Changing a Nanobody Against an Acyl Carrier Protein, One Variant at a Time

The target is an acyl carrier protein from Bacillota; the sequence used here may be one domain of it. Proteins of this family typically carry growing acyl chains between enzymes.

Target sequence: MFLKLTEQEMTHLRAFLDASEDCEALSEREYVADLYDLDAPLSLDLVFCEEGVRIDGACLLGYDDEMQGYYIDRPVTVAEVVRRALAEAGALPGGA

The site considered here is mostly strands, with a few loop residues at its edge. It mixes acidic residues (D34, D45, D56, D73) with nonpolar and aromatic ones (C59, L61, Y70, Y71, I72, P75), and two arginines, R54 and R74, add positive charge.

The binder is a nanobody of 112 residues, numbered sequentially along the chain. Its three variable loops are CDR1, CDR2 and CDR3.

Starting design: EVQLVESGGGLVQAGGSLRLSCVASGIISSTRSMAWYRQPPGNERDWVATILRGRIGYADSVKGRFTVSRDNAKNTLYLQMNSLEPEDTATYYCWDSYNDIWGQGTLVTVSS

Structure prediction before any mutation:
Amino acid sequence: MFLKLTEQEMTHLRAFLDASEDCEALSEREYVADLYDLDAPLSLDLVFCEEGVRIDGACLLGYDDEMQGYYIDRPVTVAEVVRRALAEAGALPGGA
Amino acid sequence: EVQLVESGGGLVQAGGSLRLSCVASGIISSTRSMAWYRQPPGNERDWVATILRGRIGYADSVKGRFTVSRDNAKNTLYLQMNSLEPEDTATYYCWDSYNDIWGQGTLVTVSS
């Protein structure tokens, strides 16, 4: 799925991802991101493109106390859910 | 450019097992999210299982009975289905979230 972003939004997002200890650049354009500080934690694979980001994978995370680890609770199939999560995390300007 | 082809479906008795395969044409990276969905007759598609990097998740209805796995060298996603029940009867689809594409589906029928 694809999330259309302005250049300003992409610049802000990249800065957020570069600063986060829970995110990792795999290449100049490819990032993996675990967003834990949300009402619903999210794991993302994304690729920066000219007009936004391509979401290669998005899943809501659950936490298993017995295993002391995160697991995939369910997939995210709607790009707007990803946009709202990014905004909630402070990864997009304005937070709207 | 990328195509998904499911196989391995068929008729099986309750309690039986099947292994589904989904072969992708093109390059699949280890960072790609791939999933299995199923569509029971007359119903919407339901999520079954997902691999995202090293994370795996299952729908509650299949936990402990189904196992998803991936062979990146063969560009293949697998679904091992054990202890099959009549409620597992559905067309099973492979999904590639990167390209937002679905395979043609493979029919699984579980008889009592």

Nothing here was tested in a laboratory: the structures and the effects on binding are all a model's predictions. The model does not place the starting design on the target with any certainty, so its contacts cannot be described. Each variant below is compared with the best design so far.

1. Q: R55 lies in CDR2 and carries a long, positively charged side chain. What does R55->Y do, putting a neutral aromatic ring there?
A: The substitution is predicted to impair binding, so the starting design remains the best design so far. Neither version is placed reliably on the target, so no contact explains the result.

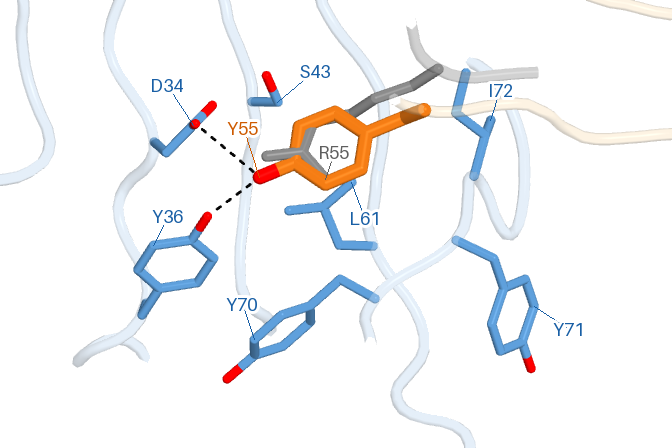
Close-up of R55->Y, with the old side chain in gray, the new one in orange and target residues including D34, Y36, L61 and I72 in blue. Here and below, any dashes link polar atoms that lie close in one sampled model; only those that persist from model to model count as bonds in the text.

2. Q: S97 is a small, polar residue in CDR3. How does the design respond to S97->R, which adds length and a positive charge?
A: This variant, too, is predicted to impair binding, and S97 stays. A positive charge might seem welcome near an acidic surface, but the model gives no dependable position for either side chain, so the reason stays open.

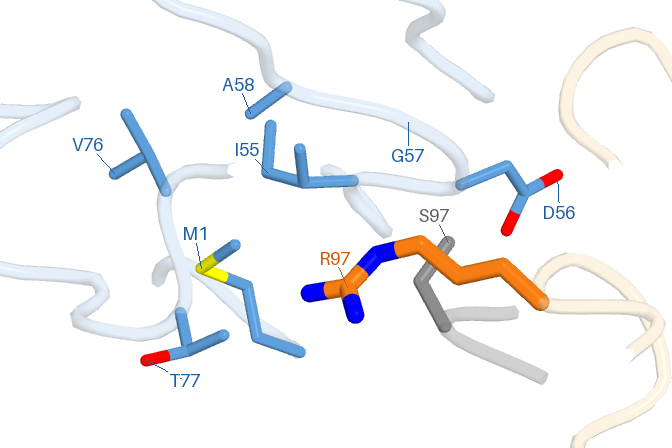
Close-up of S97->R, with target residues including M1, D56, G57 and T77.

3. Q: Two CDR2 residues change together in T50->Y/G57->I. A small polar residue becomes a large aromatic one, and a glycine gains a branched, nonpolar side chain. What is the combined effect?
A: The pair is predicted to impair binding and is not kept. Both substitutions add bulk, but the variant cannot say which one matters, and there are no reliable contacts to consult.

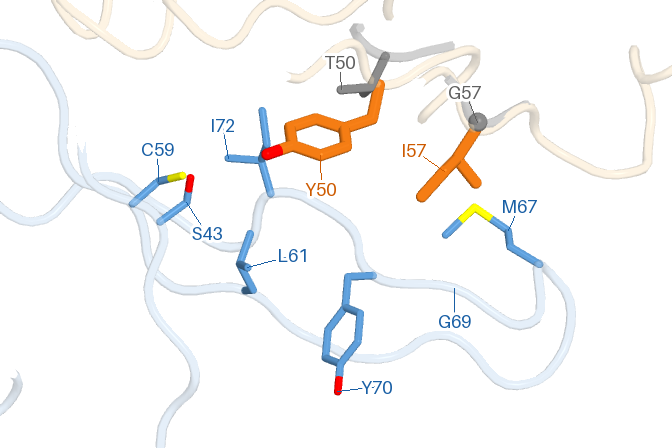
Close-up of T50->Y/G57->I, with the old binder laid onto the new pose and target residues including C59, L61, Y70 and I72.

4. Q: Y98 sits in CDR3, next to S97. What follows from Y98->D, which trades an aromatic ring for a short, negatively charged side chain?
A: Predicted binding stays about the same, so the best design so far keeps Y98. With neither residue placed confidently, the model does not show what the tyrosine was doing or what the aspartate does instead.

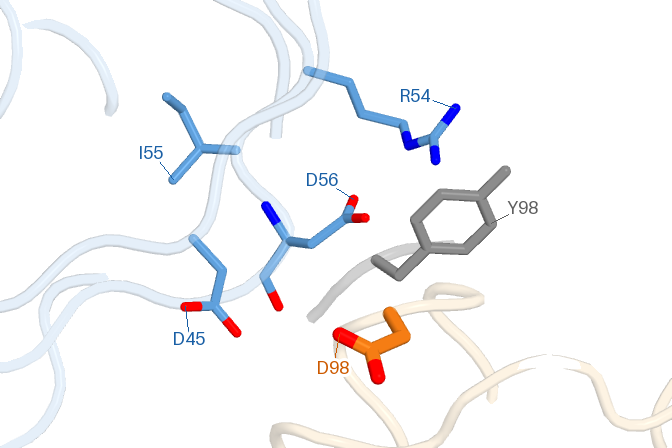
Close-up of Y98->D, with target residues D45, R54, I55 and D56.

5. Q: Back at position 50 in CDR2, T50->W brings in the largest aromatic side chain, this time with no other change. How does it fare?
A: It is predicted to impair binding, and T50 is retained. Because this substitution stands alone, the effect belongs to tryptophan at this position. Its bulk may be hard to fit, though no trustworthy contact confirms that.

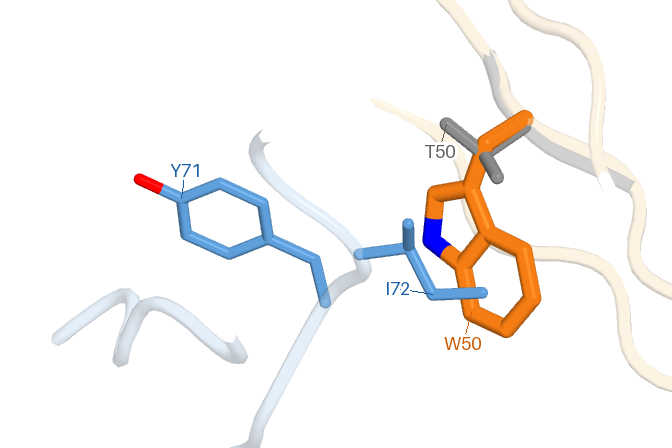
Close-up of T50->W, with the old binder laid onto the new pose and target residues Y71 and I72.

6. Q: G57, also in CDR2, has no side chain at all. What happens with G57->H, which gives it a polar ring?
A: The variant is predicted to impair binding, and the glycine stays. Glycine takes up little room and lets the backbone bend freely, so any side chain here may cost the loop something. That is an inference from chemistry, not from observed contacts.

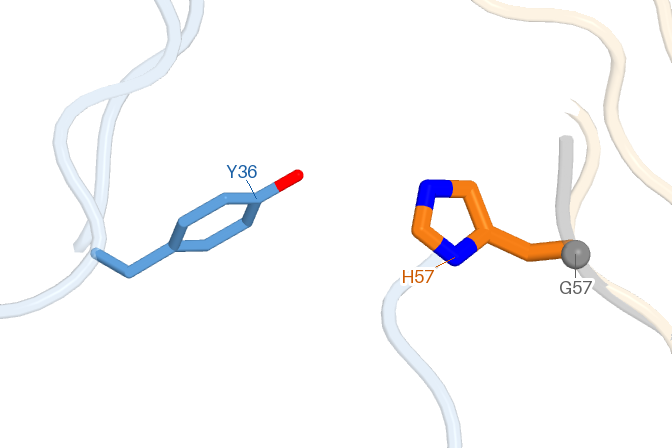
Close-up of G57->H, with the old binder laid onto the new pose and target residue Y36.

7. Q: T50->S/S97->K touches two loops. In CDR2 a threonine becomes the slightly smaller serine, and in CDR3 a serine becomes a long, positively charged lysine. Where does this lead?
A: The pair is predicted to impair binding, so neither substitution is carried forward. The two effects cannot be separated, and again the model offers no dependable contacts.

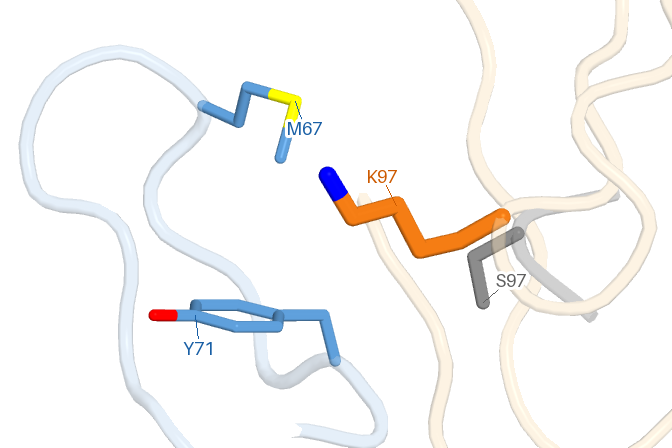
Close-up of the S97->K part of the variant, with the old binder laid onto the new pose and target residues M67 and Y71.

8. Q: I56->T/Y98->H changes a nonpolar CDR2 residue to a polar one and swaps the CDR3 tyrosine for a histidine. What does the pair do?
A: It is predicted to improve binding, and both substitutions enter the best design so far. The binder now has a position that can be read. H98 hydrogen-bonds to the target's D56 and rests against it, a plausible match between a polar ring and an acid. T56 pairs with the target's I72 through backbone atoms only, so that bond does not depend on threonine's side chain. Credit cannot be divided between the two.

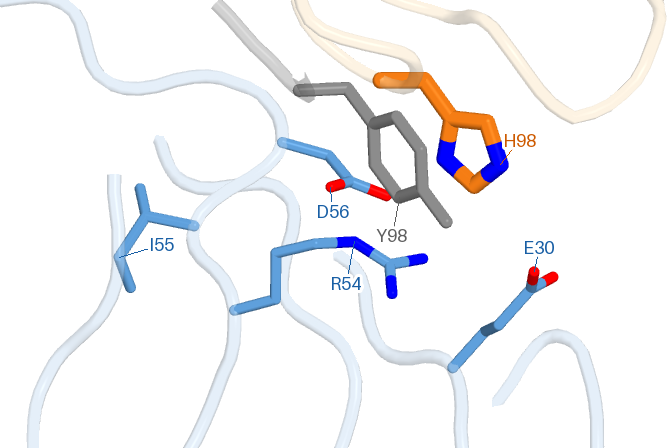
Close-up of Y98->H, with target residues E30, R54, I55 and D56.

9. Q: S33 is in CDR1, making only slight contact with the target's D56 and G57. What does S33->T change, given that it keeps the hydroxyl and adds a methyl group?
A: The substitution is predicted to impair binding, and S33 stays. The model loses its certainty about how the threonine version sits. The extra methyl may be unwelcome, but S33's contacts are too slight to explain much.

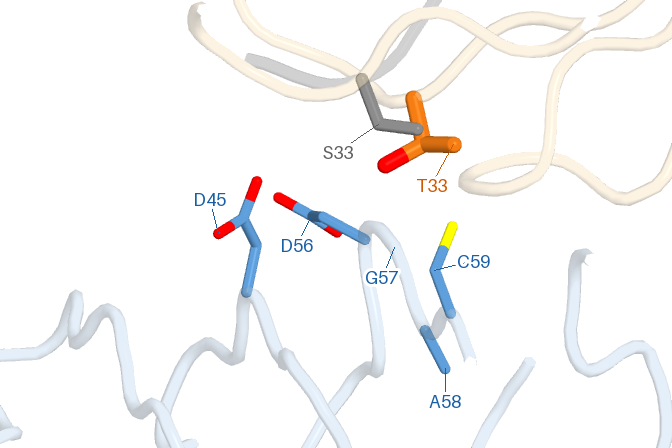
Close-up of S33->T, with target residues D45, D56, G57, A58 and C59.

10. Q: In the best design so far, the side chain of S97 hydrogen-bonds to the backbone of the target's D56. What if S97->L puts a nonpolar side chain there?
A: The variant is predicted to impair binding, so serine is kept. L97 cannot make that hydrogen bond and instead leans on the target's M1, D56 and G57. In CDR1, contact with the target's L26 passes from R32 to T31. A likely reason is that a greasy side chain suits the surroundings of an aspartate poorly.

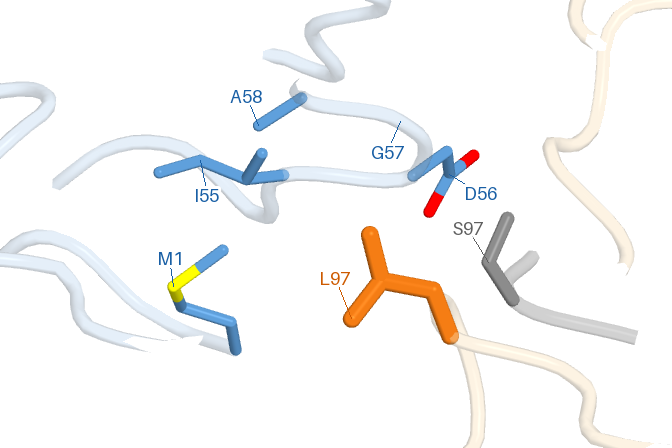
Close-up of S97->L, with target residues M1, I55, D56, G57 and A58.

11. Q: T50->E/S97->Q alters CDR2 and CDR3 together. T50 rests against the target's I72, while S97 holds the backbone of D56. What do a negative charge at 50 and a longer polar side chain at 97 do?
A: Predicted binding is about unchanged, and the best design so far stands. E50 still touches I72, while Q97 swaps the hydrogen bond for contact with the target's D56 and G57. The framework residue W47 gains I72, but R32 loses L26 and R55 loses its hydrogen bond to S43. These gains and losses may roughly cancel; the separate effects are unknown.

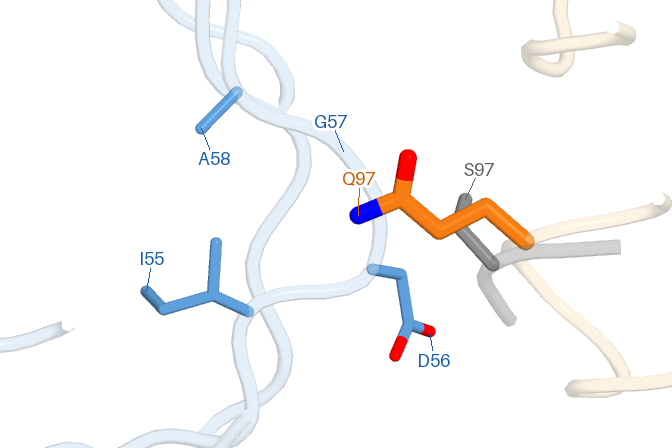
Close-up of the S97->Q part of the variant, with target residues I55, D56, G57 and A58.

12. Q: The binder's G57 has only a glancing contact with the target's I72. Does G57->V, which adds a compact nonpolar side chain, make more of it?
A: No: the substitution is predicted to impair binding severely, and glycine stays. The model no longer settles on a dependable position. Valine might seem to suit isoleucine, so the trouble may lie in giving this spot any side chain at all.

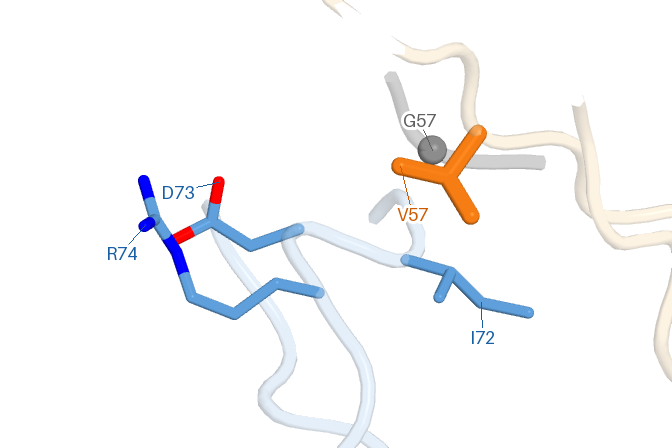
Close-up of G57->V, with target residues I72, D73 and R74.

13. Q: R55 now has a visible role: a salt bridge with the target's D34, hydrogen bonds to Y36 and S43, and contact with L61, Y70 and I72. What does R55->D do, reversing the charge?
A: Surprisingly, predicted binding stays about the same, and the best design so far keeps R55. D55 loses nearly all those contacts, keeping only a light touch on I72, and R32 and T56 lose theirs too. But the whole binder shifts: Y37 and T50 now meet the target's P75, and L52 meets its G57. The new contacts may make up for the lost ones.

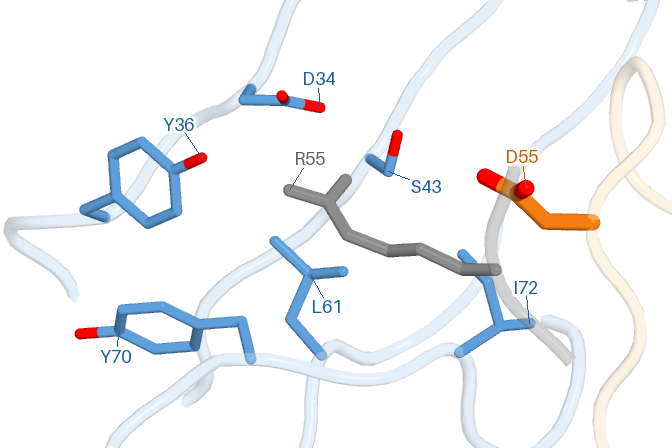
Close-up of R55->D, with target residues D34, Y36, S43, L61, Y70 and I72.

14. Q: What happens when the binder's G57 takes a short, negatively charged side chain, as in G57->D?
A: The variant is predicted to impair binding severely, and G57 is kept. The glycine's slight contact with the target's I72 gives way to an uncertain placement. Here too, the presence of a side chain may matter more than its type.

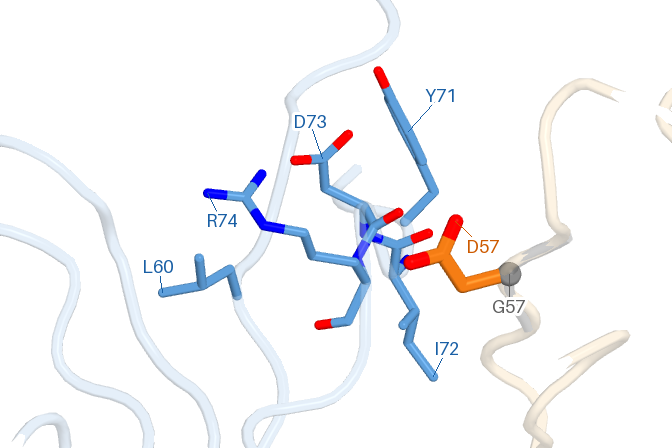
Close-up of G57->D, with the variant laid onto the earlier design's pose and target residues L60, Y71, I72, D73 and R74.

15. Q: T50 still rests against the target's I72. What does T50->M do, offering a longer, flexible, nonpolar side chain?
A: It is predicted to improve binding greatly, and M50 joins the best design so far. M50 keeps I72 and also reaches the target's C59 and P75, while R32 loses its contact with L26. A flexible nonpolar chain plausibly suits this nonpolar patch better than short, polar threonine.

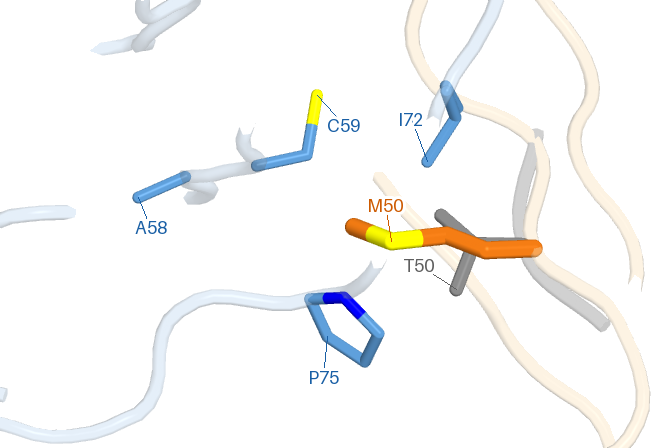
Close-up of T50->M, with target residues A58, C59, I72 and P75.

16. Q: H98 hydrogen-bonds to the target's D56 and rests against it. What does H98->R do, placing a full positive charge there?
A: The substitution is predicted to improve binding, and R98 is carried forward. R98 forms a salt bridge with D56, stays in contact with it and adds a backbone hydrogen bond. Opposite charges probably help, despite the target's positively charged R54 nearby. Elsewhere, L52 gains the target's G57 and W95 gains T77, while R55 gives up S43 and Y70.

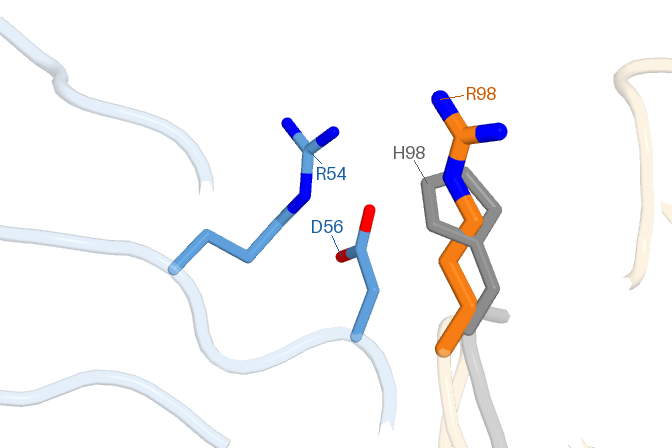
Close-up of H98->R, with target residues R54 and D56.

The last variant is the overall best. It carries T50->M, I56->T and Y98->R, and is predicted to improve binding greatly over the starting design, now with a confidently modelled interface.

Final design: EVQLVESGGGLVQAGGSLRLSCVASGIISSTRSMAWYRQPPGNERDWVAMILRGRTGYADSVKGRFTVSRDNAKNTLYLQMNSLEPEDTATYYCWDSRNDIWGQGTLVTVSS

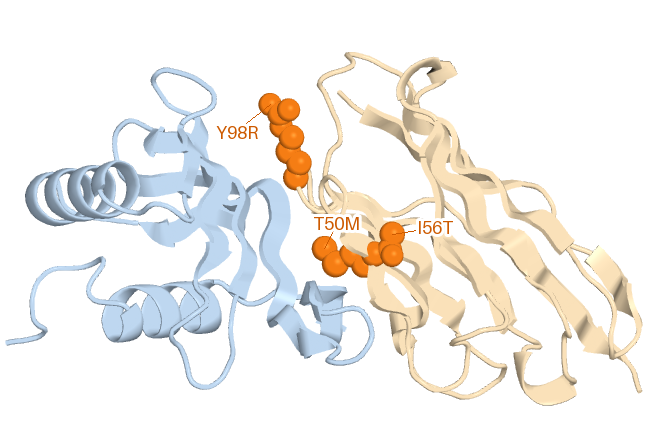
The whole final complex, with the target in pale blue, the binder in pale orange and the side chains that differ from the start as orange spheres.

What does this target want from a binder? The predictions favor positive charge facing its acids. In the final model, R32 pairs with D45, R53 with D34 and D45, R55 with D34, and R98 with D56. Only R55 and position 98 were varied. Arginine outdoes histidine at 98, while R55 looks useful but not indispensable, since aspartate is predicted to do about as well in a shifted pose and tyrosine worse.

The nonpolar patch around C59, I72 and P75 favors a flexible, nonpolar side chain at position 50. Methionine suits it; tryptophan alone does not. Tyrosine, serine and glutamate were tried there only alongside other substitutions, so their own effects are uncertain. W47 and L52 also line this region, though neither was varied.

Position 97 favors a small, polar serine that can reach the backbone of D56. Arginine and leucine are each predicted to impair binding; lysine and glutamine were tested only in pairs. At position 56, the threonine arrived together with H98, so its own value is unproven.

Above all, avoid side chains at the binder's G57. Histidine, valine and aspartate are each predicted to impair binding, as is isoleucine paired with T50->Y. S33 is also best left alone, since even one added methyl is predicted to do harm.